Nanobody designs against a Rhodobacterales LPS-assembly lipoprotein

Target, the LPS-assembly lipoprotein or possibly one domain of it: MWWSRGAILSAAAMLAACGFTPVYGPGGAASGLSGQILADAPEDAAGYAYVRQVEDRLGLPTTPLYRLAAEIVLDEDGFGITPARDTTRFQITGTVVYSLSDIASGAPLTSGTLSSFTSYSAPVVRPGAGSVAGNSVTVRAARQDAVERLMTILANQTAARLLATAPDWRP

Starting nanobody, numbered sequentially along the chain: QVQLQESGGGLVQAGGSLRLSCVASGRITDDNTFVWFRQAPGKERKFVAAITPSKLLYAESVKGRFTISRDNAKNTVHLQMNSLKPEDTAVYYCHSFREGSTGQYWGKGTQVTVSS

Predicted complex (target, then binder):
């Protein structure tokens, strides 16, 4: 019993030494990108959400080799009023223009665009309706949630694209 | 091999206009994305505008003042800059790439100076 626990600890230590990276899973050709991507500092809430999600997929930049610059452009459109005539549907389209460069040399490696969308609903706001202040708080929260979901989608697409194309752009 | 050449920069007074051009030589196809960046002295390079095969994109700071357009027959991209402000002073770079490709091209830049 006592030595079996010692063997488990030794096996756990060996596994920990071999599996410290959180992204070493089933690993494609590009599984070696973990910890190597340094995303540029974001300048707004959407950018912070995007970078956080990129780091969740690619790891914190503990051994940075490649710099990711990403510009996020959001466009919002209303769809119309629901059949109940009390809600308006909005679509937010997000587009990322990204570029990846080698940190040591500054050389450009790869660039691309990614686009996706999400939607949210908000109460119809009519002039003189009264409860505009409460509706504006609800709309702002719904929009913020939609933007965060969209940043997750775009970050997933970015990480997947970098991993899938890595055999083509890695030095 | 593809090269990009910017032109149309210069000195202009605030409120004025300039039209930048980026001419691509070589084998750039209609599938290419063109991006304008700018870099002010001592500052990081910033996105200005892009034209993809399907979309026009603008930085918030230039939306409504700048217009990007493409002449596909000439492999030329234009940036029409109206209502120029001193903070638009920078070297403007053209960048081009094709989706999913490693081919990336940068021009040498053209200087835009907006006097107050």
């Amino acid at each position: 019993m006592w030595w079996s626990r010692g063997a488990i600890l030794s096996a756990a230590a060996m596994l920990a030494a071999c599996g410290f990276t959180p992204v070493y899973g089933p690993g494609g050709a590009a599984s070696g990108l973990s910890g190597q991507i340094l995303a540029d500092a974001p300048e707004d809430a959407a950018g912070y959400a995007y970078v956080r999600q990129v780091e969740d997929r690619l790891g914190l930049p503990t051994t940075p080799l490649y710099r990711l610059a990403a510009e996020i452009v959001l466009d919002e459109d209303g769809f119309g009023i629901t059949p109940a005539r009390d809600t308006t549907r909005f679509q937010i389209t997000g587009t990322v223009v990204y570029s990846l460069s080698d940190i040591a040399s500054g050389a450009p490696l790869t660039s691309g665009t990614l686009s996706s969308f999400t939607s949210y609903s908000a109460p119809v706001v009519r002039p003189g309706a009264g409860s505009v202040a409460g509706n504006s708080v609800t709309v702002r929260a719904a929009r913020q949630d939609a933007v965060e979901r969209l940043m997750t989608i775009l970050a997933n697409q970015t990480a997947a694209r970098l991993l899938a194309t890595a055999p083509d752009w890695r030095p | 091999q593809v090269q990009l050449q910017e032109s149309g920069g210069g000195l202009v007074q605030a409120g004025g206009s300039l039209r930048l051009s980026c001419v691509a030589s070589g084998r750039i196809t209609d599938d290419n994305t063109f991006v304008w960046f700018r870099q002010a002295p001592g500052k990081e390079r910033k996105f200005v505008a892009a034209i993809t095969p399907s979309k026009l994109l603008y930085a918030e700071s230039v939306k409504g003042r700048f217009t990007i357009s493409r002449d596909n027959a000439k492999n030329t991209v234009h940036l029409q800059m109206n209502s120029l402000k001193p903070e638009d002073t920078a070297v403007y770079y053209c960048h081009s790439f094709r989706e999913g490709s490693t081919g990336q091209y940068w021009g040498k830049g053209t200087q835009v100076t907006v006097s107050s």

All structures and binding outcomes here are computed predictions, not laboratory measurements.

1. The first design combines p.Phe97Leu and p.Ser101Leu in the binder's CDR3. Phe97 rests against the target strand at Ser111, Gly112 and Thr113, while Ser101 only grazes target Thr110 and Ser111. What do these edits do to binding? Result: They are predicted to impair it, so the starting nanobody remains the incumbent, the best design so far. The variant has no reliable docked position, and this comparison alone cannot say which edit is responsible.

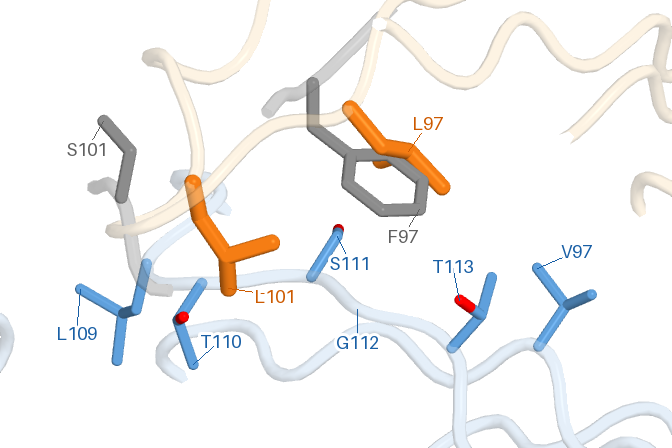
p.Phe97Leu and p.Ser101Leu are overlaid on the incumbent's pose near target Val97 and Leu109 to Thr113, with old side chains gray, new ones orange and target residues blue. Throughout, dashed lines are the polar contacts of just the one model drawn; the text follows the consensus of the predictions, so the two can differ.

2. This design pairs p.Leu57Tyr with p.Ser101Leu. Binder Leu57, in CDR2, lies against Val73 and Thr95 on the target's strands, and Ser101 skims Thr110 and Ser111. Does binding drop? Result: Yes, predicted binding drops, and the incumbent stays. The placement of the nanobody becomes uncertain. Tyrosine may be too bulky for the leucine's site, but the edit at 101 could also be responsible.

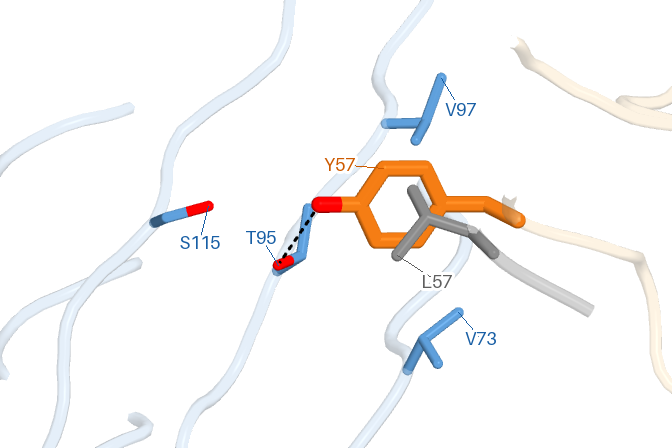
p.Leu57Tyr is shown with target Val73, Thr95, Val97 and Ser115.

3. Here p.Phe97Leu comes alone, replacing the binder ring that covers target Ser111 to Thr113. What is the consequence for binding? Result: Reduced binding is predicted, with no dependable pose, and the edit is dropped. This edit is enough to account for design 1. Target Gly112 has no side chain, so it probably leaves a flat patch that a ring covers better than a branched leucine does.

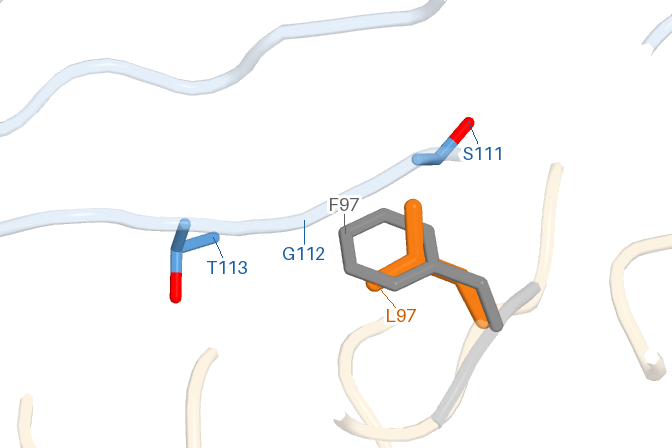
p.Phe97Leu is overlaid on the incumbent's pose beside target Ser111, Gly112 and Thr113.

4. The next design joins p.Thr52Leu in CDR2 with p.Phe97Ile. Binder Thr52 just reaches target Thr113, and Phe97 lies over Ser111 to Thr113. How do the edits affect binding? Result: They impair modelled binding, and neither is kept. No convincing complex emerges. Losing the ring is a plausible cause, given design 3, although the effect of Leu52 cannot be separated out.

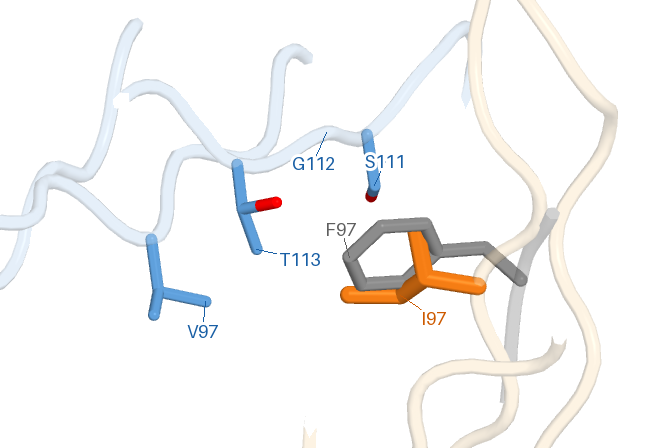
p.Phe97Ile is overlaid on the incumbent's pose beside target Val97 and Ser111 to Thr113.

5. The edit p.Leu57Ser changes the binder side chain that meets target Val73 and Thr95. Does binding fall? Result: Yes, it is predicted to fall, and Leu57 stays. The docking is again uncertain. A small, polar serine probably cannot bury the methyl groups of the target's valine and threonine as leucine does.

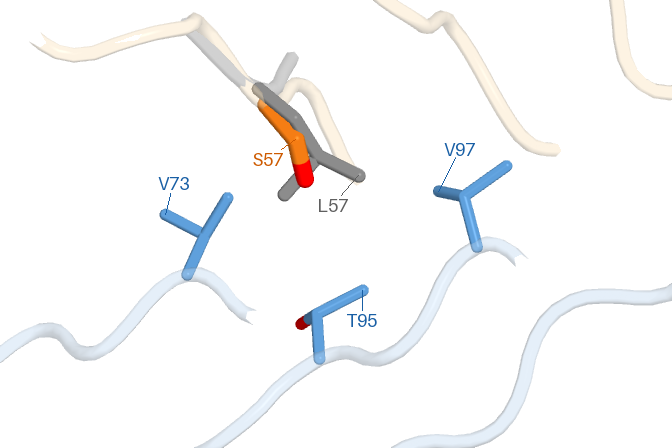
p.Leu57Ser is shown with target Val73, Thr95 and Val97.

6. With p.Phe97Pro, proline replaces the binder's aromatic contact with target Ser111 to Thr113. What follows for binding? Result: Predicted binding is reduced, and the incumbent stands. No pose can be trusted. Like leucine and isoleucine, proline lacks a broad, flat face, and it may also distort the backbone of CDR3.

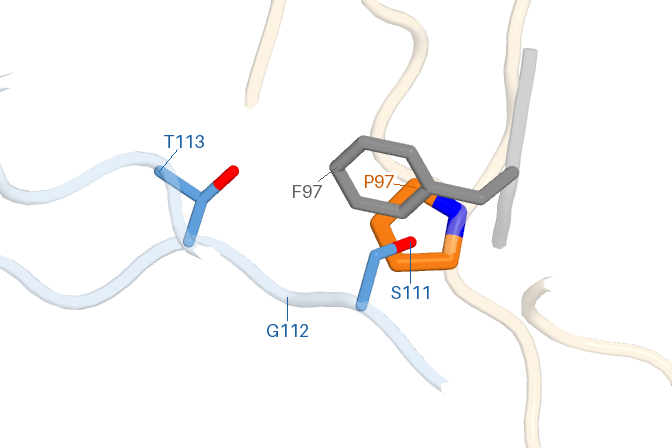
p.Phe97Pro is shown with target Ser111, Gly112 and Thr113.

7. The edit p.Gly100Tyr falls in CDR3, where binder Gly100 makes only glancing contact with Arg161 on a target helix. What does it do to binding? Result: It enhances predicted binding, and this design becomes the incumbent. Tyr100 hydrogen-bonds to Arg161 and leans against both Arg161 and Thr165. It likely helps by covering helix surface that glycine leaves bare, while offering a polar partner to the arginine.

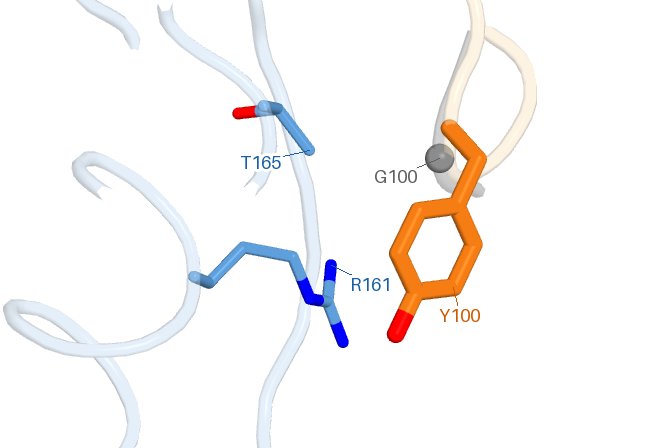
p.Gly100Tyr is shown with target Arg161 and Thr165.

8. This design adds p.Gln104Pro. Binder Gln104, in CDR3, contacts target Pro108 and Thr110, and hydrogen-bonds to Ser111 and the Thr110 backbone. Does binding drop? Result: Yes, it drops in the prediction, so the edit is not kept here. Pro104 sits against target Leu109, Thr110 and Ser111 without hydrogen bonds. In this setting, its packing apparently does not make up for the lost polar contacts.

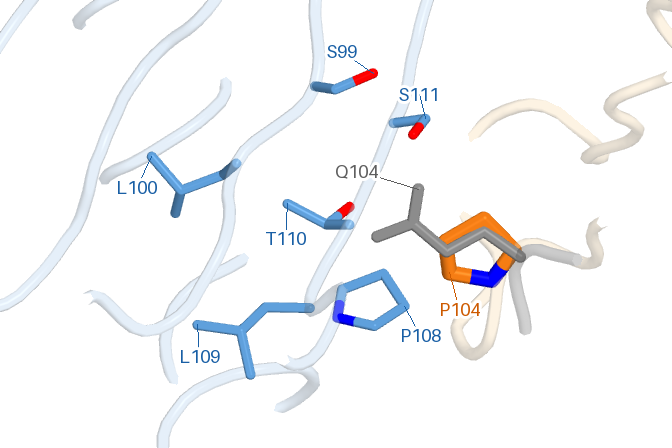
p.Gln104Pro is shown with target Ser99, Leu100 and Pro108 to Ser111.

9. The edit p.Glu99Leu is also in CDR3. Binder Glu99 touches target Gly112 and Thr113, hydrogen-bonds to the side chain and backbone of Thr113, and forms a salt bridge with Arg161. What is the consequence for binding? Result: Greatly reduced binding is predicted, and the edit is discarded. The complex has no reliable arrangement. Leucine offers neither charge nor side-chain hydrogen bonds, which suggests that the carboxylate is an anchor linking the target's strand and helix.

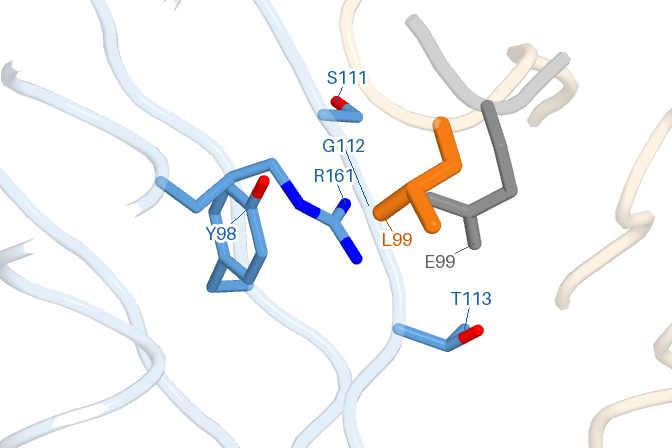
p.Glu99Leu is overlaid on the incumbent's pose near target Tyr98, Ser111 to Thr113 and Arg161.

10. This design combines p.Lys55Ser and p.Leu57Ile in CDR2. In the incumbent, binder Lys55 only brushes target Thr93, Thr95 and Ser115, while Leu57 rests on Val73 and Thr95. How does binding respond? Result: Computed binding is impaired, and both edits are dropped. Ser55 grazes Thr95, and Ile57 meets target Val73 and Val97. Binder Phe47, Phe97 and Glu99 lose their packing against target Val73, Val97 and Gly112, respectively. Gains elsewhere, including a salt bridge from binder Glu44 to target Arg67, seem not to compensate. The nanobody may sit differently, but neither edit can be singled out.

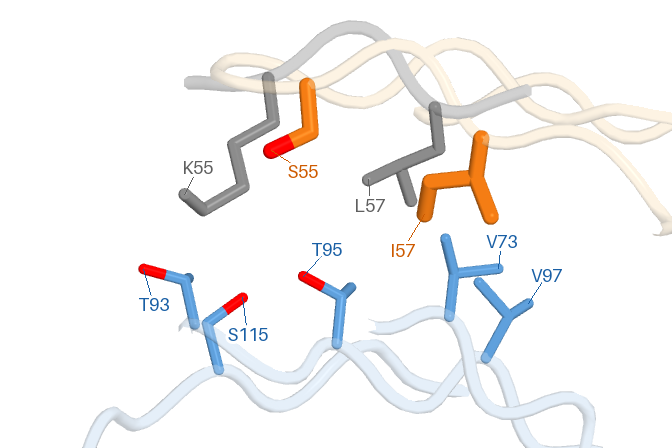
p.Lys55Ser and p.Leu57Ile are shown with target Val73, Thr93, Thr95, Val97 and Ser115.

11. The edit p.Glu99Asp shortens the binder side chain that touches target Gly112, hydrogen-bonds to Thr113 and pairs with Arg161. Does binding drop? Result: No, predicted binding climbs, making this the incumbent, with Tyr100 and Asp99. Aspartate keeps the hydrogen bonds and the salt bridge, and now packs against Thr113 and Arg161. Together with design 9, this points to a need for negative charge here. The shorter, less flexible side chain may hold it in place more economically.

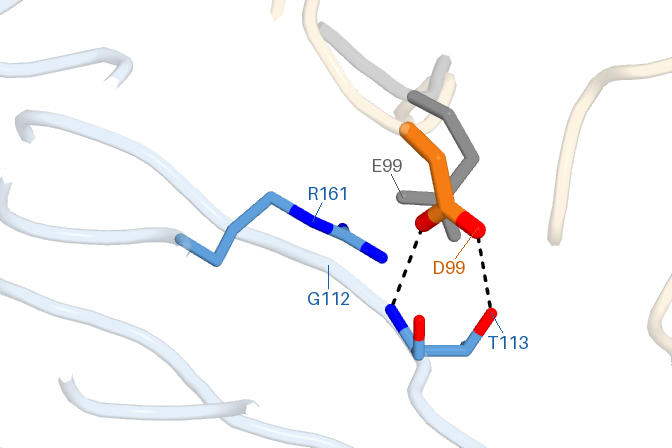
p.Glu99Asp is shown with target Gly112, Thr113 and Arg161.

12. Now p.Ser101Gly accompanies p.Gln104Pro. Binder Ser101 skims target Thr110. Gln104 contacts Pro108 and Thr110, with hydrogen bonds to Ser111 and the Leu109 backbone. What follows for binding? Result: Enhanced binding is predicted, and both edits join the incumbent. Pro104 nestles against target Pro108, Leu109 and Thr110. Gly101 has no lasting target contact, and binder Thr102 leaves target Asp168. Glycine's flexibility may let the loop accommodate the proline that fared worse in design 8. However, Asp99 is also new since then, so no single edit earns the credit.

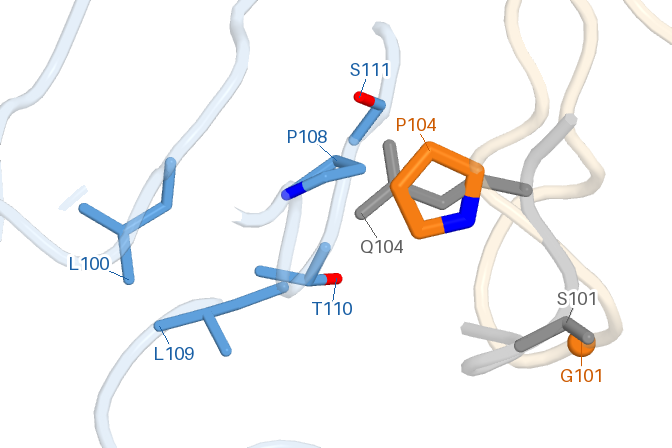
p.Ser101Gly and p.Gln104Pro are shown with target Leu100 and Pro108 to Ser111.

13. The edit p.Tyr58Phe removes a hydroxyl from a CDR2 residue that only just reaches target Val73. What does it do to binding? Result: It leaves predicted binding about the same and is not carried forward. Phe58 is equally peripheral, so the hydroxyl seems to matter little. A new salt bridge from binder Lys55 to target Asp75 brings no clear benefit.

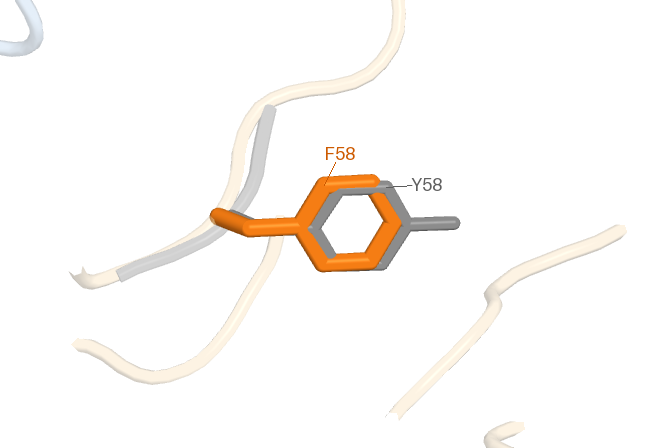
p.Tyr58Phe is shown with no target residue near enough to draw.

14. This design pairs p.Tyr100Glu with p.Pro104Met. Binder Tyr100 hydrogen-bonds to target Arg161 and covers Arg161 and Thr165, while Pro104 lies along Pro108 to Thr110. Does binding fall? Result: Yes, modelled binding falls, and the incumbent stays. Met104 spans target Pro108 to Ser111. Glu100 forms a salt bridge with Arg161 but misses Thr165, and binder Asp99 loses its own bridge to that arginine. Binder Phe47 and Phe97 also leave target Val73 and Val97, and binder Glu44 nears the like-charged target Asp40. The neighboring acids at 99 and 100 may compete for Arg161, though Met104 could share the blame.

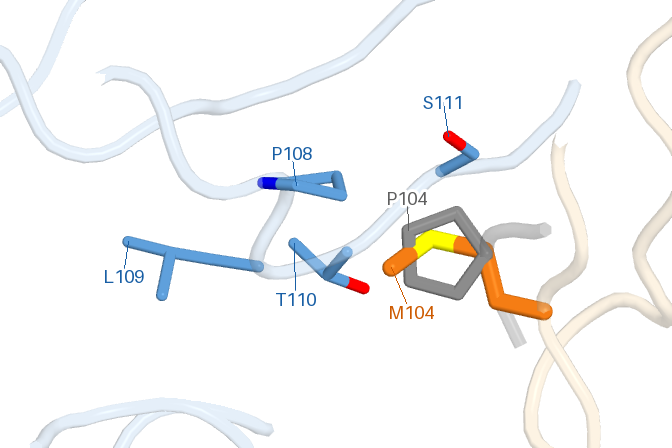
p.Pro104Met is shown with target Pro108, Leu109, Thr110 and Ser111.

15. The edit p.Thr102Pro alters a CDR3 residue that has no persistent target contact in the incumbent. What is the consequence for binding? Result: Predicted binding is essentially unaltered, and Thr102 is retained. Pro102 also stays clear of the target, which suggests that the loop tolerates proline here but gains nothing from it.

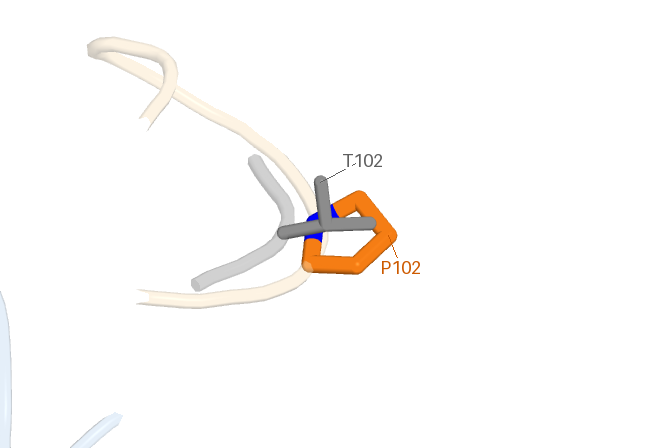
p.Thr102Pro is shown with no target residue close enough to draw.

The best design overall is design 12, carrying p.Glu99Asp, p.Gly100Tyr, p.Ser101Gly and p.Gln104Pro. It is predicted to bind far better than the starting nanobody, and its interface is modelled with confidence.

Its sequence: QVQLQESGGGLVQAGGSLRLSCVASGRITDDNTFVWFRQAPGKERKFVAAITPSKLLYAESVKGRFTISRDNAKNTVHLQMNSLKPEDTAVYYCHSFRDYGTGPYWGKGTQVTVSS

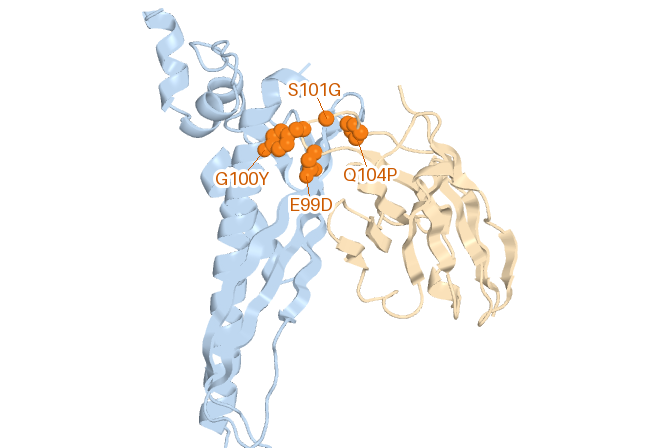
The whole final complex has the target in pale blue, the binder in pale orange and side chains that differ from the start as orange spheres.

For this target, the predictions favor a CDR3 that bridges strand and helix. They favor an aromatic ring at binder 97 over target Val97 and Ser111 to Thr113, an acid at 99 (preferably aspartate) engaging Thr113 and Arg161, and tyrosine at 100 against Arg161 and Thr165. Proline at 104 suits target Pro108 to Thr110, but is favored only in the company of Gly101 and Asp99. In CDR2, leucine at 57 is the preferred cover for target Val73 and Thr95.

Other contacts support this core in the final model, though none is tested on its own. Binder Lys55 hydrogen-bonds to target Thr95 and Ser115, and His95 to Ser111. In the framework, Phe47 rests on target Glu71 and Val73, Trp106 rests on Pro108, and Lys46 and Lys63 form salt bridges with Glu43 and Asp75, respectively.

The predictions disfavor trading the ring at binder 97 for an aliphatic residue, placing a small polar residue at 57 and, most strongly, replacing the acid at 99 with a hydrophobic side chain. More tentatively, they argue against a second acid at 100. The edits tried at 58 and 102 make little predicted difference.